Researcher: The target is a DUF1292 domain-containing protein, and the site is an acidic helical stretch with neighboring strands and loops. The binder is an antibody Fv.

Target: MSVSIKEAAMRRDEEGSYVGKTVFELEGHKAGYEINFFSKKGKDWDYSLSFADEPGSEELFLELDARLEEDDELFDLLLDAALDAEQA

Starting design: VH: QVQLVQSGAEVKKPGSSVKVSCKAFGGSISDGPVSWVRQAPGQGLEWMGRIVSILGITNYAQKFQGRVTLIADKSTNTAYMELSSLRSEDTAVYYCAGRSYRHGGRALDIWGQGTMVTVSS VL: DIQMTQSPSSLSASVGDRVTITCRASQGIDLQLAWYQQKPEKAPKSLIYAADDLESGVPSRFSGSGSGTDFTLTISSLQPEDFATYYCQQVYNNLYTFGGGTKVEIK

Structure prediction before any mutation:
């Protein structure tokens, strides 16, 4: 499954925590997605998934959400894009 | 398993430039950042910069800003490091390095074999 | 650029000894620190990422600790194959920096 990164960002909030996002598209999915990341120290990560703009298939959304829990390769690709986008 | 294979040793004159290649096998050069690290004989590791081709981003260590250029060519799956205005203190082994995916852990766990660049008159 | 100060620069130890290497960052880097092992004429090998997480295949005698500015690599019982130079590296921002290295010689 091919992933296309459309936007990525990471910043540090006032307490030094990481707050980031990656906007992406998947081959075979008509809707775009946004994943938001949070971590206090950059080691343990919380995330949430949403549609980037227009809502798409709820079934595909739930499958993707479940996949993110299981597929470390996909999750890390999306997280690393956000981390790599952080401005120096 | 991703492997990085670098171009061969080079001998260069002061004032010239060198371009070292780093070809990826078993994965795409654009799957993550490619860093360049050098090591002069008997000395420590020195990070030079990185290229993140999927984002169109480069970052250079302050010491090398203005002399180093990093390039990635997706069509040949090859990254390049060009260092200009060479001096004898640029004599070193040059490595390309990347990382595998690990929940935001950004250690360089994939390394090329190194390319010796000797700068002498 | 964030400066990484590593100590000692070299040490000699016997097989079975506990070895401790320290690394200090010029500013807080949270847990964004890696440790590498390098043997002569070889590329570095990643040992530890995120301050205390061992890479796959790294023996459990290696451990990392610390956060913020002060970090430690420990080898609990030194083995002959641990003769090498060790480097820390900050990966906190996108301008990575290595420590100066610690050469471990086995007596």
């Amino acid at each position: 499954m091919s992933v296309s990164i459309k936007e990525a960002a990471m910043r540090r909030d006032e307490e030094g925590s990481y707050v980031g996002k990656t906007v992406f598209e998947l081959e075979g999915h008509k809707a775009g997605y946004e994943i938001n990341f949070f971590s206090k120290k950059g080691k343990d990560w919380d995330y949430s998934l949403s549609f980037a703009d227009e809502p798409g298939s709820e079934e595909l959304f739930l499958e993707l959400d479940a996949r993110l829990e299981e597929d470390d390769e996909l999750f890390d690709l999306l997280l690393d894009a956000a981390l790599d986008a952080e401005q120096a | 398993q991703v492997q990085l294979v670098q171009s061969g040793a080079e001998v260069k004159k002061p004032g010239s430039s060198v371009k070292v290649s780093c070809k990826a096998f078993g994965g795409s050069i654009s799957d993550g950042p490619v860093s360049w690290v050098r090591q002069a004989p008997g000395q420590g590791l020195e990070w030079m910069g990185r290229i993140v081709s999927i984002l169109g981003i480069t970052n250079y260590a302050q010491k090398f800003q203005g002399r180093v250029t990093l390039i990635a060519d997706k069509s040949t799956n090859t990254a390049y490091m060009e260092l200009s205005s060479l001096r004898s203190e640029d004599t070193a082994v040059y490595y390309c390095a990347g990382r595998s995916y690990r929940h935001g852990g950004r250690a360089l766990d994939i390394w090329g074999q190194g390319t010796m660049v000797t700068v002498s008159s | 650029d964030i400066q990484m100060t590593q100590s000692p620069s070299s040490l000699s130890a016997s097989v079975g000894d506990r070895v401790t290497i320290t690394c200090r960052a010029s500013q807080g880097i949270d847990l964004q620190l890696a440790w590498y092992q390098q043997k002569p004429e070889k590329a570095p090998k990643s040992l530890i990422y995120a301050a205390d997480d061992l890479e796959s295949g790294v023996p459990s005698r290696f451990s990392g600790s610390g956060s913020g500015t002060d970090f430690t690599l420990t080898i609990s019982s030194l083995q002959p194959e641990d003769f090498a130079t060790y480097y820390c590296q900050q990966v906190y921002n996108n301008l990575y920096t290595f420590g100066g290295g610690t050469k471990v010689e086995i007596k």

Modeller: All structures and binding effects here come from computation, with nothing measured. Binder residues carry HC or LC, for heavy or light chain, and unprefixed residues are the target's. Numbering runs sequentially along each chain.

Researcher: What does LC Q32E, in CDR-L1, do?

Modeller: Predicted affinity is far higher than at the start. The glutamine hydrogen-bonds to the backbone of K41 and G42, whereas glutamate forms a salt bridge with R12 and a hydrogen bond to Y18. A carboxylate seems better suited to these side chains. This mutant becomes the best design so far, the base and comparison for further substitutions.

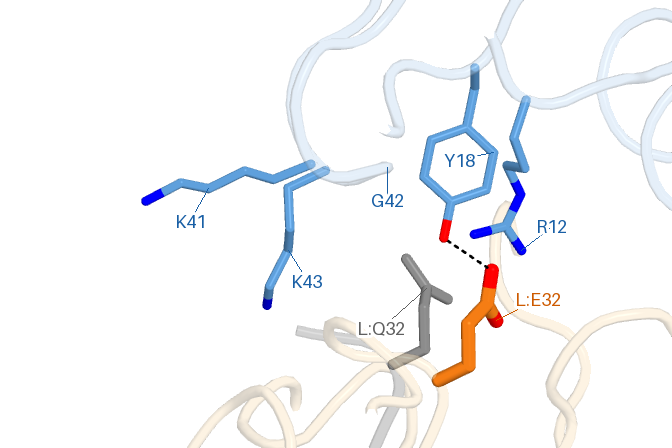
LC Q32E with R12, Y18 and K41 to K43, showing the old side chain in gray, the new in orange and target residues in blue. These views use one predicted model apiece and draw its polar contacts as dashes; the text counts only contacts that most of the models share.

Researcher: How about HC P33N in CDR-H1 with LC N93Y in CDR-L3?

Modeller: The pair underperforms in silico. Asparagine keeps proline's contact with D84 and adds a hydrogen bond, while tyrosine reaches beyond A88 to R12, E86 and Q87. However, HC R106 stops packing against L83, and LC N94 loses its bond to that residue's backbone. Those losses may outweigh the gains, though neither substitution can be singled out.

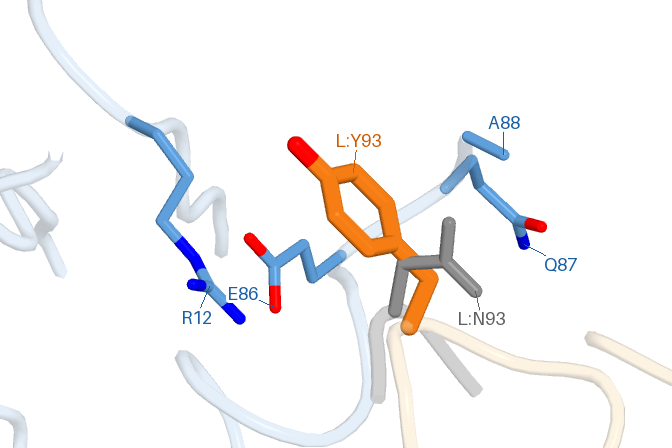
LC N93Y with target R12, E86, Q87 and A88.

Researcher: And LC L31Y, in CDR-L1?

Modeller: Predicted affinity is about the same, so leucine stays. Both side chains lie against K41 and K43, and the larger ring apparently adds little.

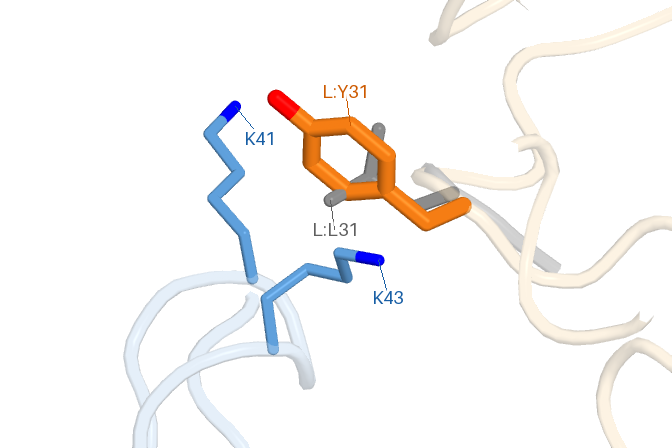
LC L31Y beside target K41 and K43.

Researcher: What happens with LC N94V, in CDR-L3?

Modeller: It is a far poorer predicted binder. Asparagine hydrogen-bonds to the backbone of L83, D84 and E86, where the target helix ends. Valine only rests against E86 and A88, and its lack of a polar group probably explains the drop.

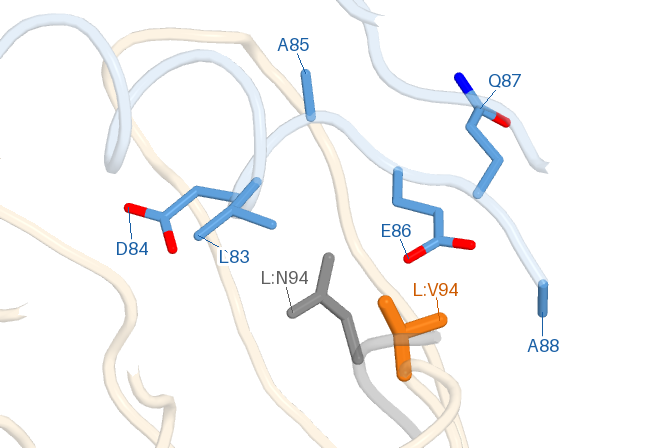
LC N94V with target residues L83 through A88.

Researcher: What about HC R106A, in CDR-H3?

Modeller: That is computed to be strongly unfavorable. Arginine packs against L83, bonds to its backbone and forms a salt bridge with E86, while alanine makes no lasting contact. These interactions seem well worth placing a positive charge near R12.

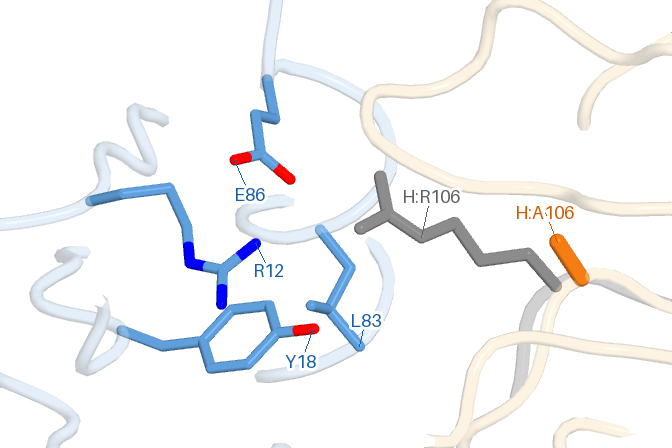
HC R106A with target R12, Y18, L83 and E86.

Researcher: And HC R99D, in the same loop?

Modeller: Predicted affinity is much lower. Arginine's salt bridges to D80 and D84 disappear, and aspartate finds no steady partner. It is shorter and probably repelled by this acidic face of the helix.

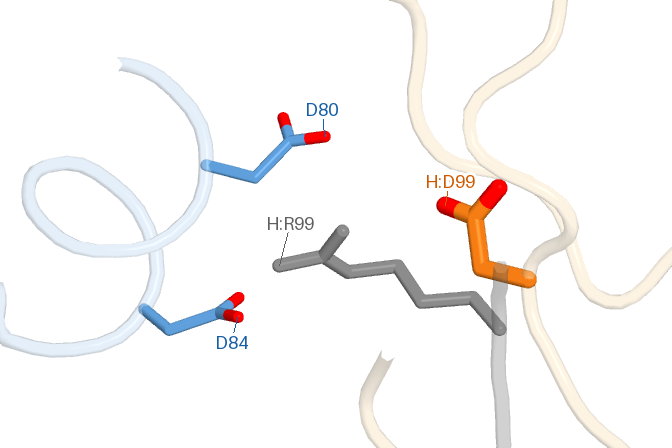
HC R99D with target D80 and D84.

Researcher: How does LC L31G fare?

Modeller: It underperforms in silico. Glycine gives up leucine's contact with K41 and K43, which suggests that covering the lysines' hydrocarbon stems is useful. Added loop flexibility could also contribute.

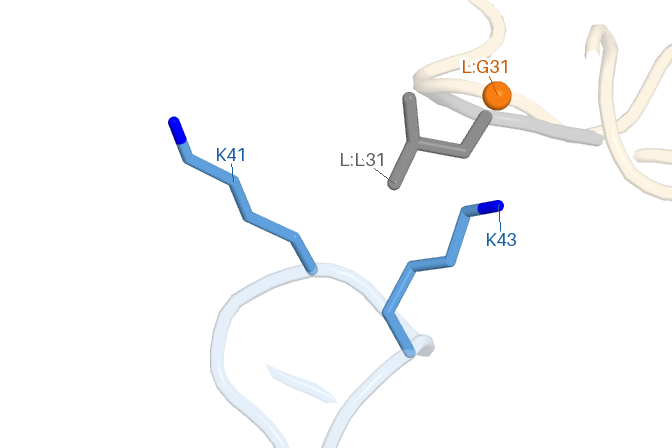
LC L31G beside target K41 and K43.

Researcher: What does HC R99K do?

Modeller: It is computed to be roughly neutral, and arginine is retained. Lysine preserves the salt bridges to D80 and D84. Alongside the aspartate mutant, this points to a long, positive side chain as the requirement.

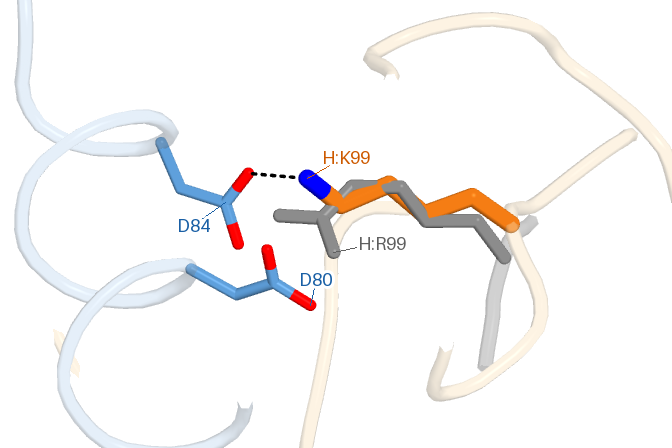
HC R99K with target D80 and D84.

Researcher: What about HC P33A together with LC N94K?

Modeller: This mutant is a much poorer predicted binder. The original proline touches D84 and the asparagine bonds to the backbone at the helix end, but the mutant cannot be placed reliably on the target. Its contacts are unknown, as is each substitution's share of the loss.

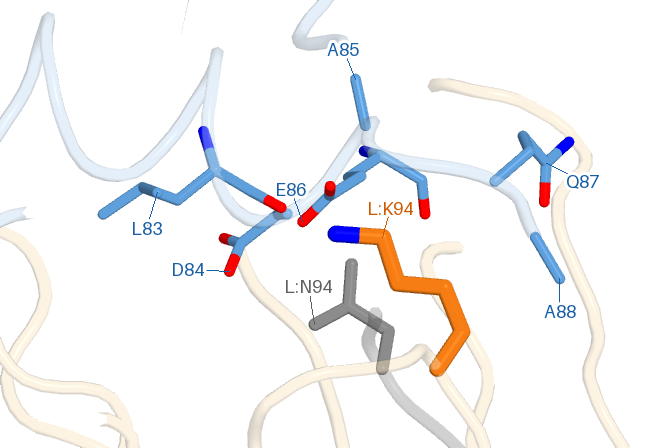
LC N94K laid onto the earlier design's pose, with target L83 through A88.

Researcher: And HC L55F in CDR-H2 with HC Y101I in CDR-H3?

Modeller: Together they outperform the best design so far in silico, and both are carried forward. Leucine touches D84 and A85, while phenylalanine spans I5, E7 and A8 on a strand and A81 and A85 on the helix. Isoleucine settles against D76, where tyrosine only grazes E73 and D76. The ring plausibly suits that largely nonpolar patch, but either substitution could supply the gain.

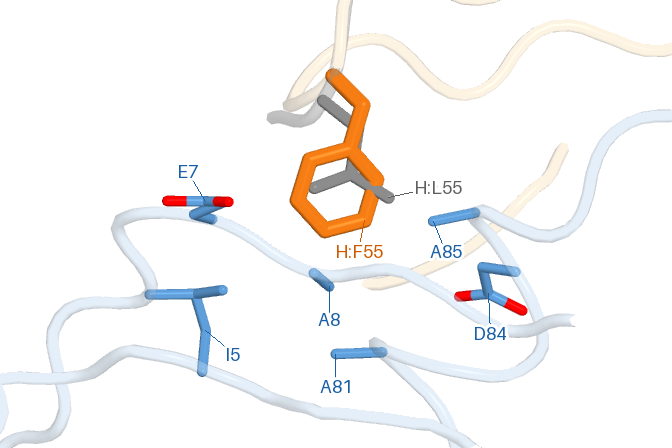
HC L55F with target I5, E7, A8, A81, D84 and A85.

Researcher: What if HC P33I is combined with the reversion HC F55L?

Modeller: Predicted affinity is far lower. Isoleucine scarcely reaches D84, which proline packs against, and leucine contacts only D84, leaving phenylalanine's patch uncovered. Lost packing is a likely cause, though the two effects cannot be separated.

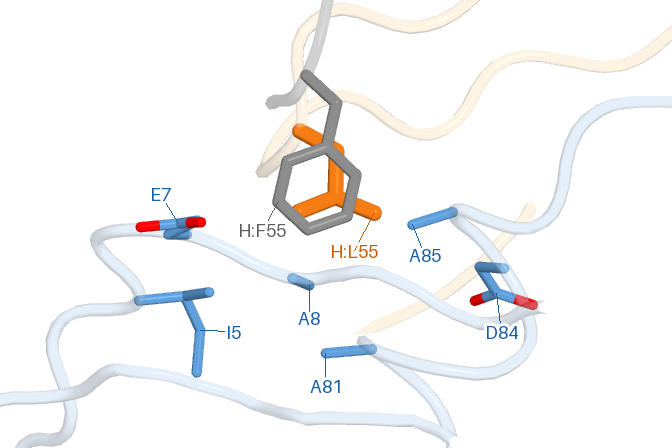
HC F55L with target I5, E7, A8, A81, D84 and A85.

Researcher: How about HC R99Y with HC R106Q?

Modeller: The combination is computed to be highly unfavorable. It removes the positive charges that pair with D80, D84 and E86. That may explain the result, but there is no trustworthy model of the complex from which to read new contacts.

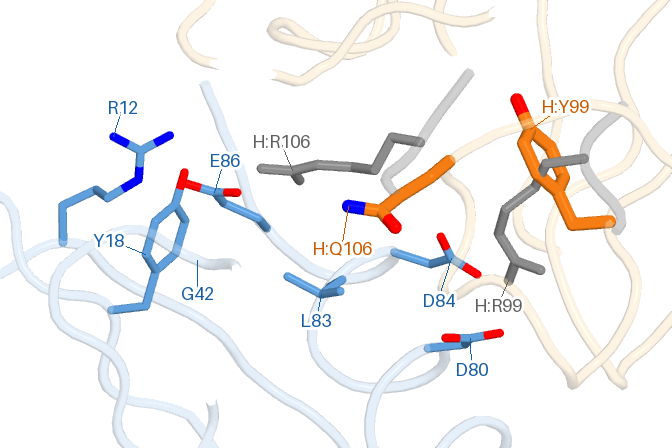
HC R99Y and HC R106Q with target residues including D80, L83, D84 and E86.

Researcher: And HC F55Y with LC L95F, in CDR-L3?

Modeller: That gives a poorer predicted binder. Tyrosine gains a hydrogen bond to the A81 backbone but loses I5 and E7, while LC position 95 touches A88 with either residue. The hydroxyl may draw the ring away from the strand, although the LC substitution could also matter.

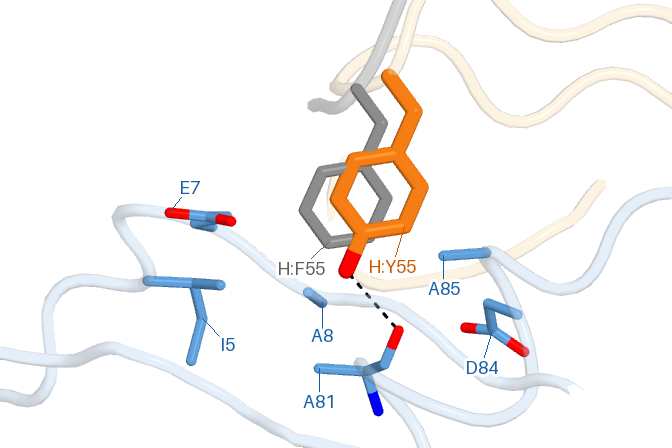
HC F55Y with target I5, E7, A8, A81, D84 and A85.

Researcher: What does HC H103R, in CDR-H3, do?

Modeller: Predicted affinity is higher, making this the best design so far. Histidine packs against W45, F75 and D76 and hydrogen-bonds to D76. Arginine keeps that packing and forms salt bridges with D72 and D76, so it seems to suit both the aromatic and the acidic neighbors. The HC G104 backbone also gains a bond to D80.

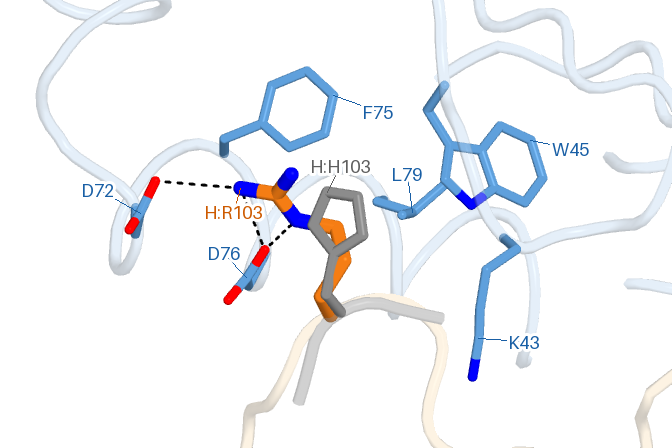
HC H103R with target residues including W45, D72, F75 and D76.

Researcher: And next door, HC R102L?

Modeller: It underperforms in silico. Both residues bond to D80 through their own backbone, so the contacts do not explain this. Losing positive charge near an acidic surface is one possibility.

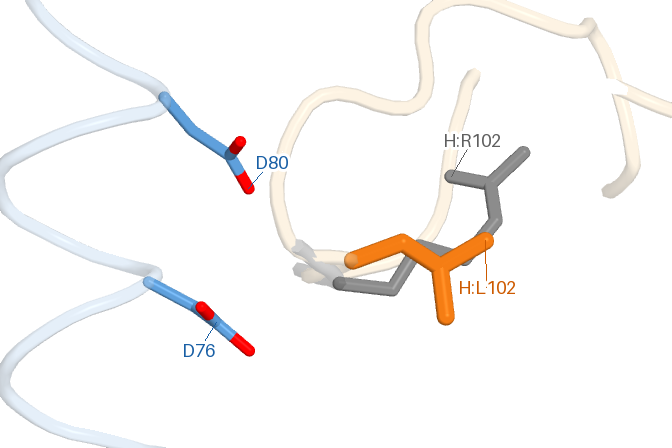
HC R102L with target D76 and D80.

Researcher: How does LC L31V fare?

Modeller: Predicted binding hardly changes, and leucine stays. In this design leucine rests on K43, as does valine. Given the tyrosine and glycine mutants, the position appears to want a side chain for packing, with little preference for shape.

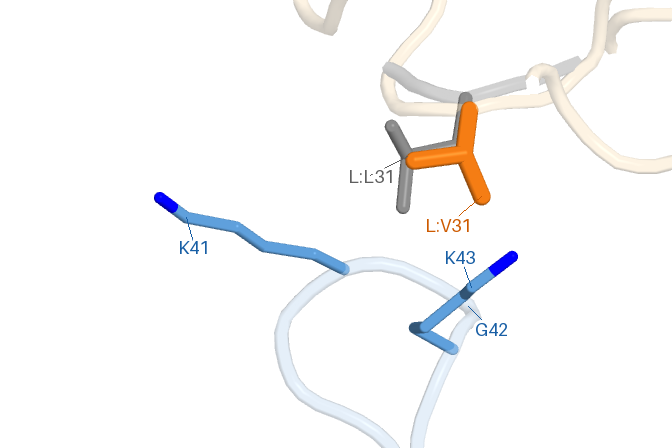
LC L31V beside target K41, G42 and K43.

Researcher: What about the reversion LC E32Q?

Modeller: It is computed to be strongly unfavorable. Here glutamate packs against Y18 and hydrogen-bonds to it, whereas glutamine only brushes Y18, K41 and G42. HC R106 and LC N94 also lose bonds to the target backbone. Glutamate has no R12 salt bridge in this design, so its value may lie in engaging Y18 and steadying nearby contacts.

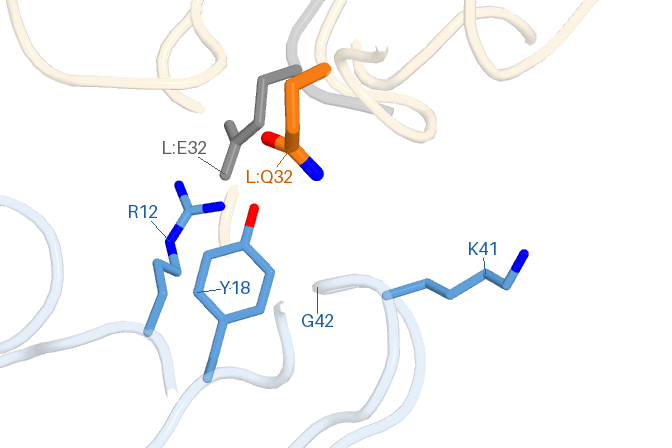
LC E32Q with target R12, Y18, K41 and G42.

Researcher: And HC G32S, in CDR-H1, with HC R106H?

Modeller: Predicted affinity is much lower. Serine, like glycine, makes only marginal contact with D84. Histidine still touches L83 but lacks arginine's backbone bond and E86 salt bridge. That echoes HC R106A, though a cost from serine cannot be excluded.

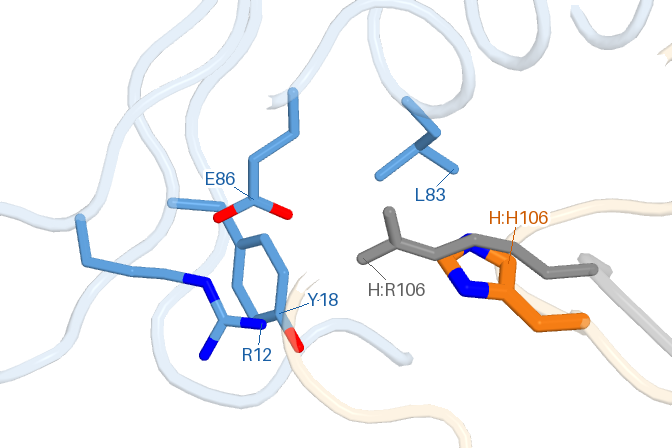
HC R106H with target R12, Y18, L83 and E86.

Researcher: Which design is best overall?

Modeller: The one carrying LC Q32E, HC L55F, HC Y101I and HC H103R. It is a far better predicted binder than the start, with a confidently modelled interface.

Final design: VH: QVQLVQSGAEVKKPGSSVKVSCKAFGGSISDGPVSWVRQAPGQGLEWMGRIVSIFGITNYAQKFQGRVTLIADKSTNTAYMELSSLRSEDTAVYYCAGRSIRRGGRALDIWGQGTMVTVSS VL: DIQMTQSPSSLSASVGDRVTITCRASQGIDLELAWYQQKPEKAPKSLIYAADDLESGVPSRFSGSGSGTDFTLTISSLQPEDFATYYCQQVYNNLYTFGGGTKVEIK

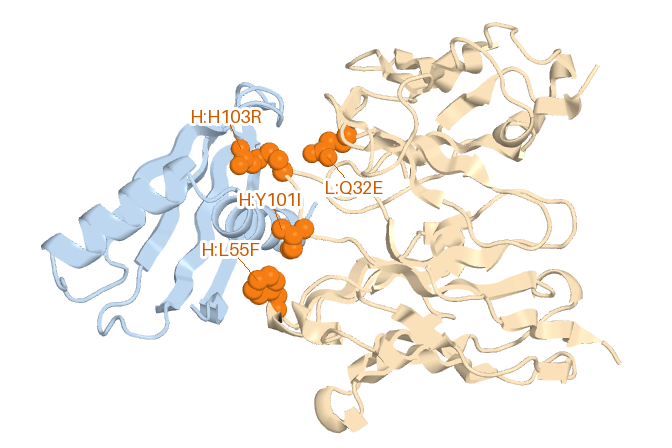
The final complex, with the target pale blue, the binder pale orange and side chains that differ from the start as orange spheres.

Researcher: So what does this target want from a binder?

Modeller: The predictions favor long, positive side chains in CDR-H3 along the acidic surface: arginine or lysine at HC 99 for D80 and D84, arginine at HC 103 for D72 and D76, and arginine at HC 106 for L83 and E86. Arginine is also preferred to leucine at HC 102. In the light chain, they favor glutamate at LC 32 beside Y18, asparagine at LC 94 for the backbone at the helix end, and a side chain at LC 31 that can lie against K43. Phenylalanine at HC 55, spanning strand and helix, is favored together with isoleucine at HC 101.

They disfavor removing or reversing those CDR-H3 charges, neutralizing LC 32, and placing valine at LC 94 or glycine at LC 31. Keeping HC P33 is the cautious choice, though its replacements appear only in paired substitutions. Extra contacts alone do not ensure higher predicted affinity, especially when existing bonds to the target backbone are lost.